Minibinder variants against an Actinomycetes epimerase/aldolase

The target is the ribulose-5-phosphate 4-epimerase-related epimerase and aldolase from Actinomycetes.

Target sequence: MPMSAPSLRDQVADVARRLAAEGLLIGTAGNVSVRVDDHLAITGTGVVLADCSAYDVTVVSLSGDVVDGSVAPSSELDLHCRVYERTDAQAIVHTHAPFGTAVACVSGLTSLPVLHYQQLGLGGAIPIAPYATFGSPELADIVADALVDTQVALMANHGSVARGSSLADAVENALLLEWLATLFHRTCSMGRPRELTADEQQSTVAQAVRLDYGTPQEKRT

Starting binder sequence: MRKMNFKEFLEFLKAVIKAEREGDRAELERLQNDPDFALLYDYAGRKFGLSPEALWEWIRDAAR

Folding the sequences together gives this model.
Amino acid sequence: MPMSAPSLRDQVADVARRLAAEGLLIGTAGNVSVRVDDHLAITGTGVVLADCSAYDVTVVSLSGDVVDGSVAPSSELDLHCRVYERTDAQAIVHTHAPFGTAVACVSGLTSLPVLHYQQLGLGGAIPIAPYATFGSPELADIVADALVDTQVALMANHGSVARGSSLADAVENALLLEWLATLFHRTCSMGRPRELTADEQQSTVAQAVRLDYGTPQEKRT
Amino acid sequence: MRKMNFKEFLEFLKAVIKAEREGDRAELERLQNDPDFALLYDYAGRKFGLSPEALWEWIRDAAR
Repeated sequence: MPMSAPSLRDQVADVARRLAAEGLLIGTAGNVSVRVDDHLAITGTGVVLADCSAYDVTVVSLSGDVVDGSVAPSSELDLHCRVYERTDAQAIVHTHAPFGTAVACVSGLTSLPVLHYQQLGLGGAIPIAPYATFGSPELADIVADALVDTQVALMANHGSVARGSSLADAVENALLLEWLATLFHRTCSMGRPRELTADEQQSTVAQAVRLDYGTPQEKRT
Repeated sequence: MRKMNFKEFLEFLKAVIKAEREGDRAELERLQNDPDFALLYDYAGRKFGLSPEALWEWIRDAAR
């Protein structure tokens, strides 16, 4: 068969391996999915994501019915489905990234404050969703609510979820979240974090518009 | 209800500021009649505490 675009399963598996290589996943923890129409391709339960192949990716309907694949879907499938139902996400990345997870373990902290202008691209302050048991409907509800207004959320004592308009976008958001969590940790080790004020955030937006920031190519007719 | 994300907010805001800067009243009318224009107000209010009036002051200022 001649070369063609990677299948959805190949694409999901490639992302899972990349996330493991970037240090965001350990062993079988975490999961990745992408949506096409009324279906999604999701990493299987018990898969070592550093070694994930297309074989380890299962296609399910949005109602949760397995359509194709040799392994059972991730135990956190309900979380992915709920996010797809409540948002316009086209891809979802769930990780146990070390710094994001550590921030999510800080007692009394309900959000990651805006310390850096790039955080505006994720929706500003990043919510830390309250603890709920992994794989539960309660966790799925809580995370989906948190992601209505942001591209990412932390989950108390658990990890993180990033959504995107594509797998590449979701991965970019997950990596930025981990970098921001690392920044927060280092800042707190040095002193009291300083948040960007509302005026500073507005000024950043104005400058981004003036410089055509985030638009690498102008669209042609 | 659909929520505009930051990338969409920037793109819509750029279009409005450009039309304002160029004095393109037909384009401004088209953009204001776009169903997504209400989402621009919603985003500005939720993320920056801006009323529609304050947002337009900001848009006009940025267009200079």

All structures and binding effects described here are computed predictions, not laboratory measurements.

1. W58F leaves the design a stronger predicted binder. Trp58, in binder helix 4, rests against Val205 and Ala206 on a target helix. Phe58 keeps both contacts and also reaches the target's Gln202, which suggests that the smaller aromatic ring fits this surface better. This mutant becomes the parent sequence.

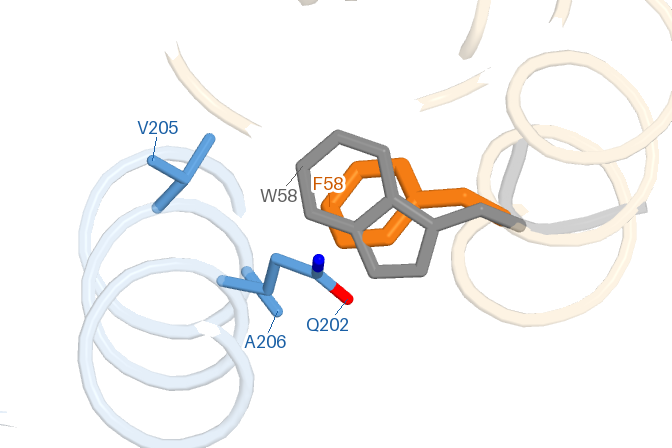
W58F beside target Gln202, Val205 and Ala206, with the old side chain in gray, the new one in orange and target residues in blue. Only one of the repeated predictions is pictured each time, with dashes for its possible hydrogen bonds; the text counts only contacts that most of the models share.

2. Predicted affinity after F48L stands far below that of the parent sequence. Phe48, in binder helix 3, lies against the target's Gln201, Gln202 and Val205, and its backbone hydrogen-bonds to Gln202. With leucine, the binder cannot be placed reliably on the target, so the broad ring may be an anchor. Phe48 stays.

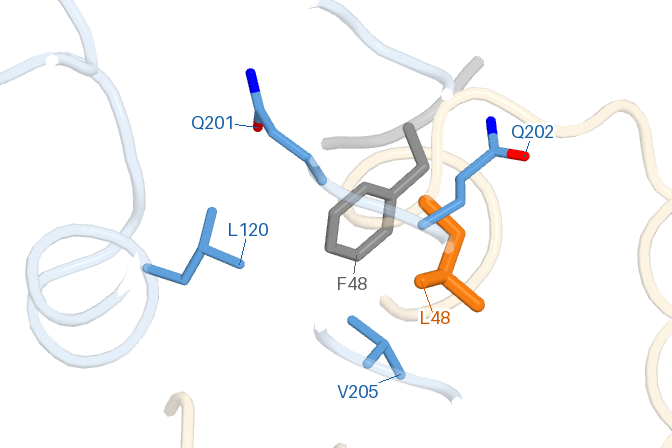
F48L laid onto the parent's pose, with target Leu120, Gln201, Gln202 and Val205.

3. With K47N in place, the target is predicted to be engaged far worse than by the parent sequence. Lys47, in binder helix 3, touches target Gly123, hydrogen-bonds to the backbone of target loop residues Gly123 and Asp149, and forms a salt bridge with Asp149. The mutant has no dependable binding position, plausibly because asparagine lacks both lysine's reach and its charge. The substitution is dropped.

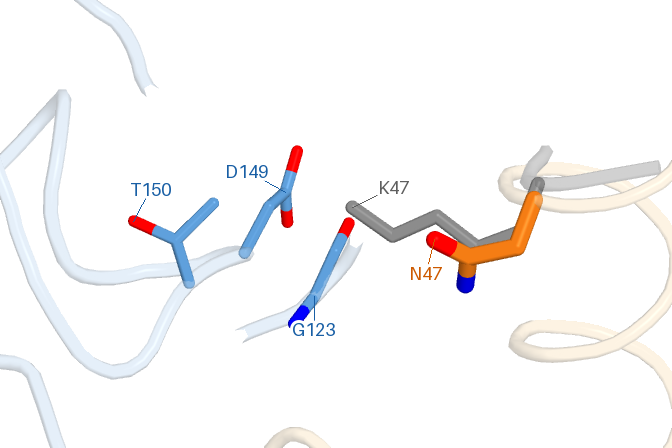
K47N with target Gly123, Asp149 and Thr150.

4. L10V seems to diminish computed affinity. Leu10, in binder helix 1, sits against target Ala208, whereas Val10 only grazes target Val209. Valine is also hydrophobic, but it is probably too short to span the gap between the helices. Leu10 is retained.

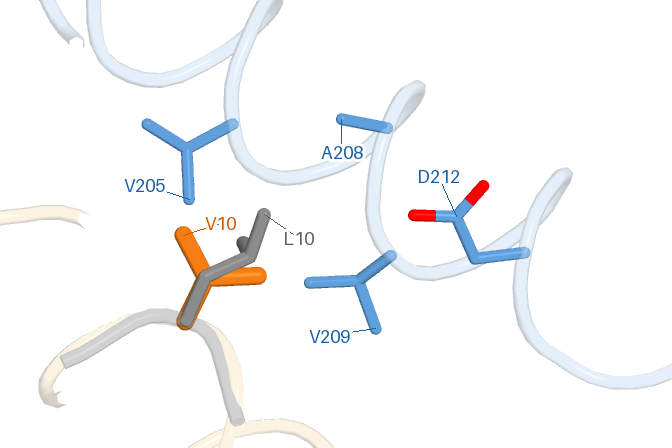
L10V with target Val205, Ala208, Val209 and Asp212.

5. Summary for A62I: a predicted improvement. Ala62, in binder helix 4, makes no consistent contact with the target, while Ile62 reaches target Ala206. Elsewhere, binder Lys3 comes to rest on target Asp149, and binder Lys47 stops packing against target Gly123. The larger nonpolar side chain likely extends the hydrophobic patch one turn along from binder Phe58. The parent sequence is now W58F/A62I.

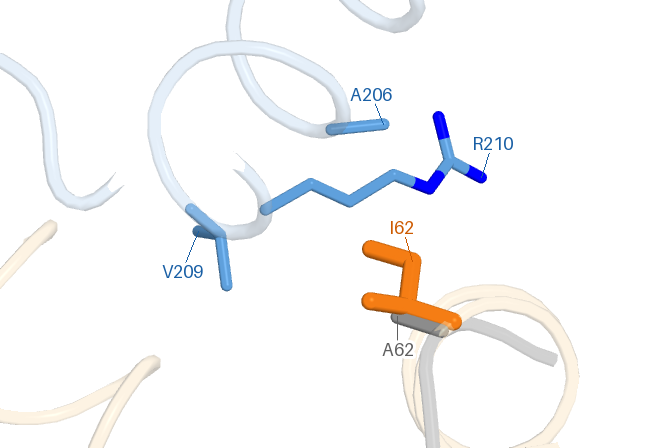
A62I with target Ala206, Val209 and Arg210.

6. F48L, made on this updated parent sequence, makes predicted binding much weaker. Phe48 holds binder helix 3 against target Gln201, Gln202 and Val205, and the leucine mutant again yields no trustworthy arrangement of the complex. The added packing from binder Ile62 apparently cannot make up for the ring. The parent sequence is unchanged.

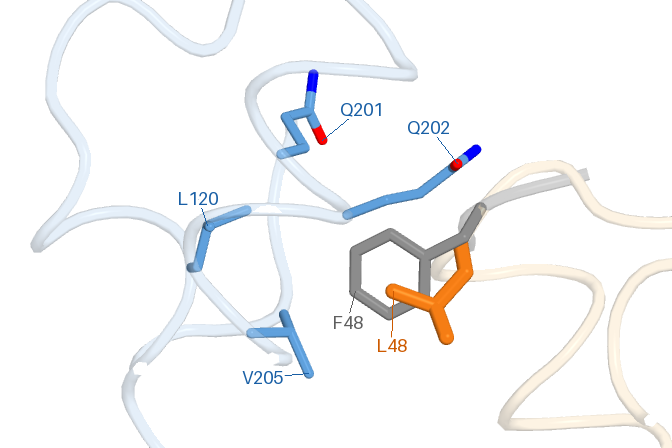
F48L with target Leu120, Gln201, Gln202 and Val205.

7. R46E leaves the design a weaker predicted binder. Arg46, in binder helix 3, forms a salt bridge with target Asp149, and Glu46 instead puts a negative charge beside that carboxylate. Binder Lys47 also loses its salt bridge to Asp149, while binder Lys3 trades its packing on that residue for a salt bridge. Repulsion and the lost pairings probably outweigh this gain. Arg46 stays.

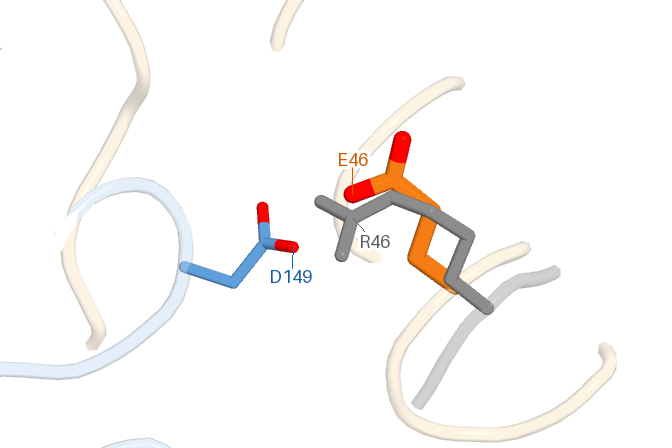
R46E with target Asp149.

8. Modelled affinity after I17V stands above that of the parent sequence. Isoleucine and valine both contact target Val209 from this position in binder helix 1, but in the mutant binder Ile62 reaches Val209 too. Trimming the side chain may let binder helices 1 and 4 close more snugly around that residue. The parent sequence becomes I17V/W58F/A62I.

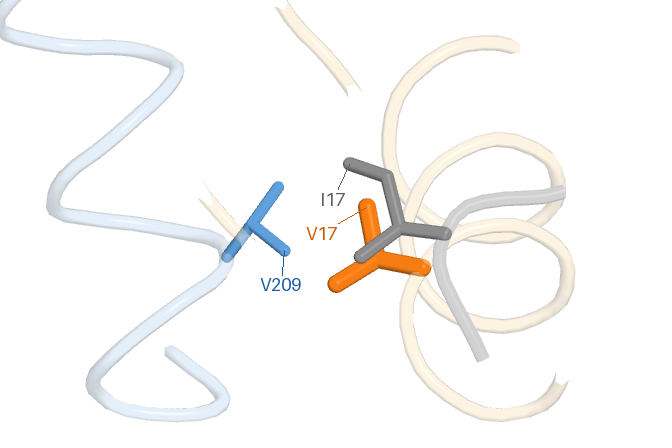
I17V with target Val209.

9. With F48L in place on this background, the target is expected to be engaged far worse than by the parent sequence. This time the mutant's contacts can be examined. Binder Leu48 keeps the backbone hydrogen bond to target Gln202 and the packing on Gln202 and Val205, but misses Gln201. Binder Phe6 loses target Val205, and binder Leu10 loses target Ala208. Binder Lys3 moves from target Val148 to Arg86 and Thr87, and binder Asn5 gains a hydrogen bond to target Asp88. These scattered changes suggest that the ring helps seat the whole binder. Phe48 is kept.

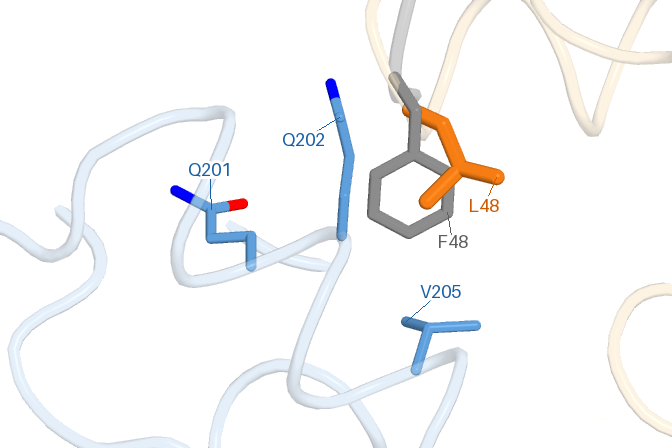
F48L with target Gln201, Gln202 and Val205.

10. K3D seems to leave predicted affinity roughly intact. Lys3, in the binder's N-terminal loop, leans on target Val148. Asp3 instead lies against target Thr87 and Asp88, makes backbone-mediated hydrogen bonds with Asp88, and forms a salt bridge with target Arg163. It brings its own negative charge near Asp88, while binder Glu8 is no longer close to that residue. The loop appears able to exchange one set of partners for another of similar worth. The parent sequence keeps Lys3.

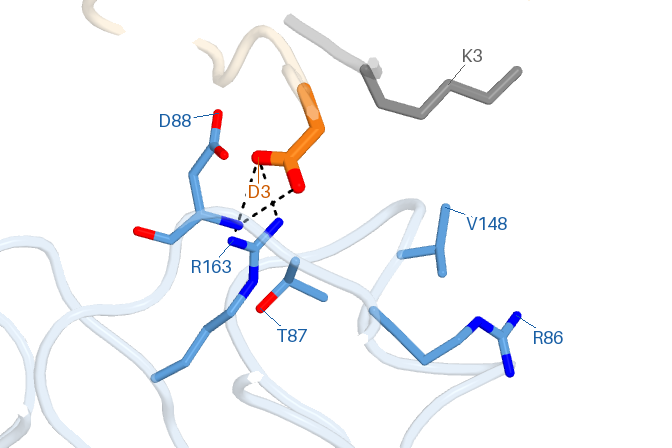
K3D with target Arg86, Thr87, Asp88, Val148 and Arg163.

11. Summary for F6K: a large predicted setback. Phe6, in binder helix 1, spans the target's Leu120, Gly121 and Val205. With lysine there, the prediction settles on no reliable binding position. A flexible, charged side chain is presumably a poor replacement for a ring on this nonpolar surface, where burying a charge is costly. The substitution is not carried forward.

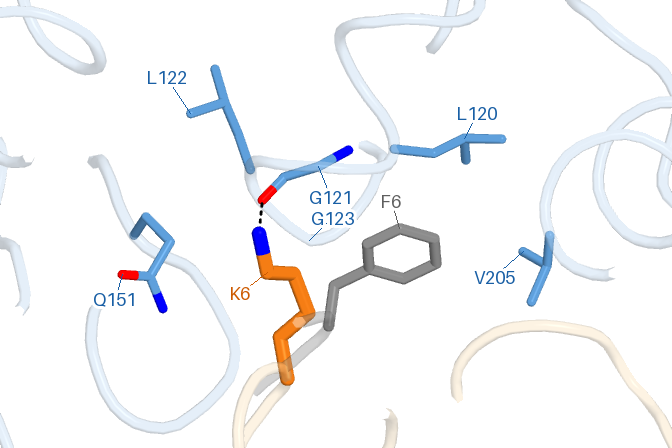
F6K with target Leu120, Gly121, Leu122, Gly123, Gln151 and Val205.

12. Y43F makes computed binding weaker. Tyr43, in binder helix 3, only brushes target Leu120 and Gly123, and Phe43 has no persistent contact with the target. The substitution removes just the hydroxyl group, and such faint contacts do not explain the loss. Tyr43 is retained.

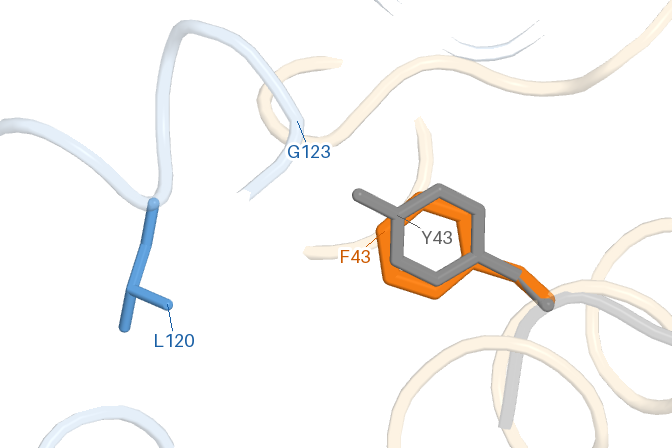
Y43F with target Leu120 and Gly123.

13. L10Y leaves the design about as good a predicted binder as the parent sequence. In binder helix 1, Tyr10 keeps leucine's contact with target Ala208, adds packing on target Val209, and hydrogen-bonds to the target backbone at Ala208 and Tyr213. Binder Lys14 stops packing against target Asp212, which may offset the gains. Taken with L10V, this suggests that reaching Ala208 is what matters at this position. Leu10 stays.

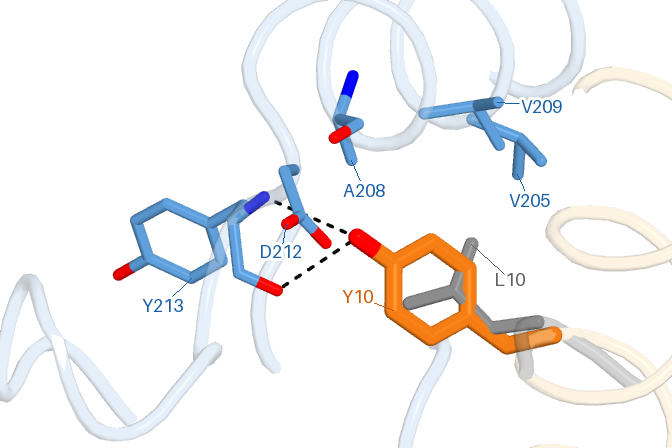
L10Y with target Val205, Ala208, Val209, Asp212 and Tyr213.

14. Expected affinity after F6L stands far below that of the parent sequence. Binder Leu6 still meets target Leu120 and Gly121, but lacks phenylalanine's contact with target Val205. Since both leucine and lysine fare badly, hydrophobicity alone seems insufficient, and the ring's size and shape are probably needed to bridge these parts of the target. Phe6 is kept.

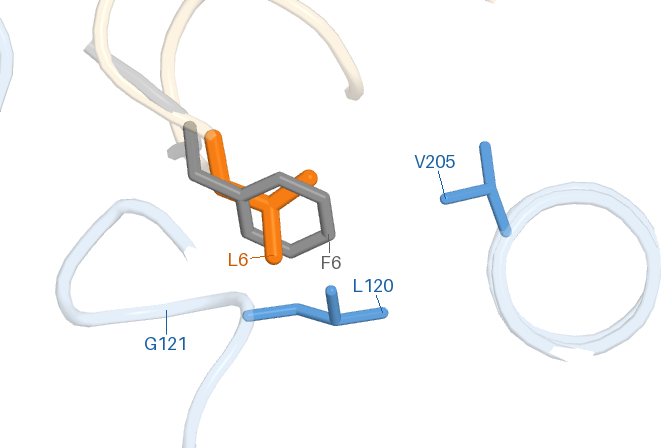
F6L with target Leu120, Gly121 and Val205.

15. With K47M in place, the target is predicted to be engaged worse than by the parent sequence. Binder Met47 rests on target Gly123, but has neither lysine's hydrogen bonds to the target backbone nor its salt bridge with target Asp149. Its length may explain why it costs less than asparagine did on an earlier parent sequence, but packing does not appear to replace the charged tip. The substitution is dropped.

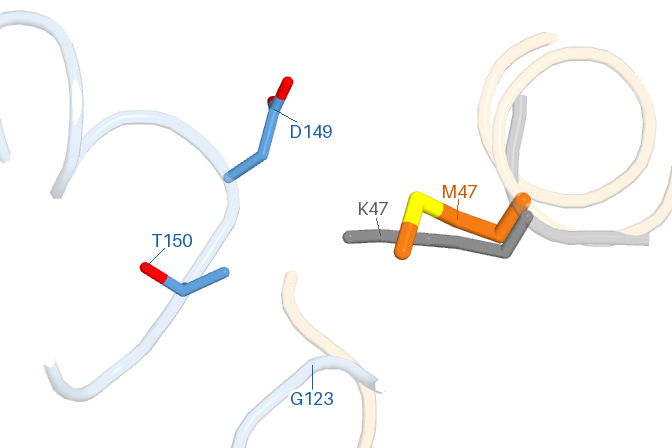
K47M with target Gly123, Asp149 and Thr150.

16. K47R seems to diminish modelled affinity. Binder Arg47 preserves the hydrogen bonds to the backbone of target Gly123 and Asp149 and adds packing on Gly123. Its salt bridge with Asp149 is lost, however, and binder Lys3 forms one instead. The bulkier guanidinium group may be unable to satisfy backbone and carboxylate together as lysine's compact amine does. Lys47 stays.

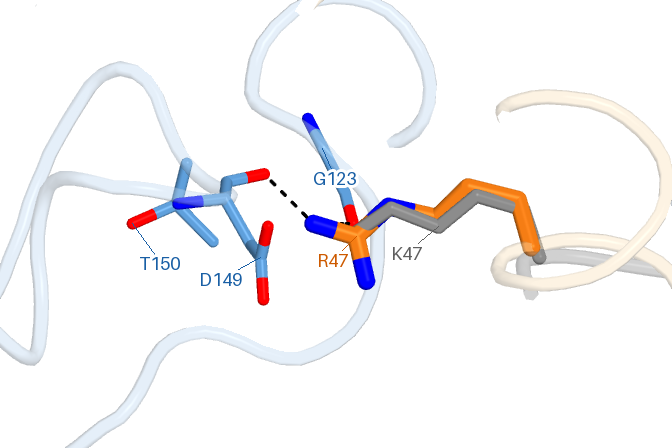
K47R with target Gly123, Asp149 and Thr150.

17. Summary for F48S: a predicted setback. Binder Ser48 makes only glancing contact with target Gln202, giving up phenylalanine's backbone hydrogen bond and its packing on target Gln201, Gln202 and Val205. A small polar side chain probably leaves this surface uncovered, although the contacts do not explain why serine costs less than leucine. Phe48 is retained.

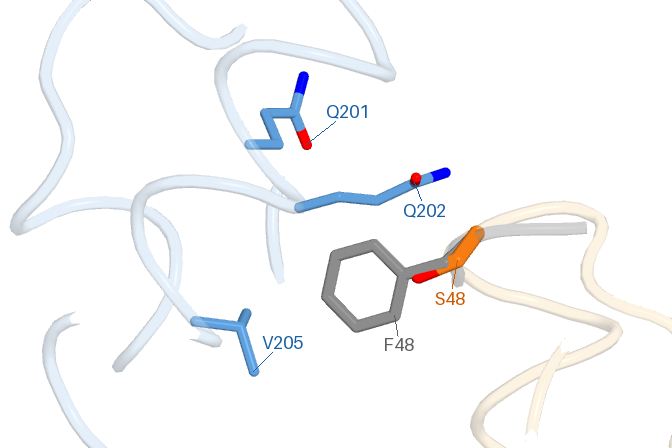
F48S with target Gln201, Gln202 and Val205.

The best design in the series is I17V/W58F/A62I. It is predicted to bind far better than the starting binder, and its interface is modelled with confidence.

Final binder sequence: MRKMNFKEFLEFLKAVVKAEREGDRAELERLQNDPDFALLYDYAGRKFGLSPEALWEFIRDIAR

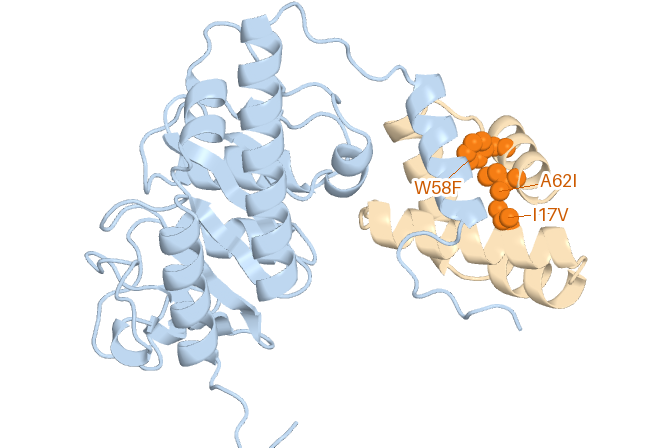
The whole final complex, with the target in pale blue, the binder in pale orange and the side chains changed by I17V/W58F/A62I as orange spheres.

The predictions favor a binder that covers the target helix from Gln201 to Val209 with well-fitted nonpolar side chains. Binder Phe6 and Phe48 appear to be the anchors, both meeting target Val205, and even leucine is a very poor replacement for either. Around them, the binder does better with phenylalanine than tryptophan at 58, isoleucine than alanine at 62, and valine than isoleucine at 17, so fit seems to count for more than bulk. Binder position 10 needs enough reach to meet target Ala208, which leucine and tyrosine both provide.

Near target Asp149, the predictions favor positive charge, with arginine at binder position 46 and specifically lysine at 47. Tyrosine is preferred to phenylalanine at binder position 43, while position 3 accepts lysine or aspartate. The final model also has salt bridges from binder Lys14 to target Asp212 and from binder Asp61 to target Arg210, though no mutant tests them. The changes to avoid in the binder are removing the ring at 6 or 48, shortening Leu10, placing an acid at 46, and replacing Lys47, even with arginine.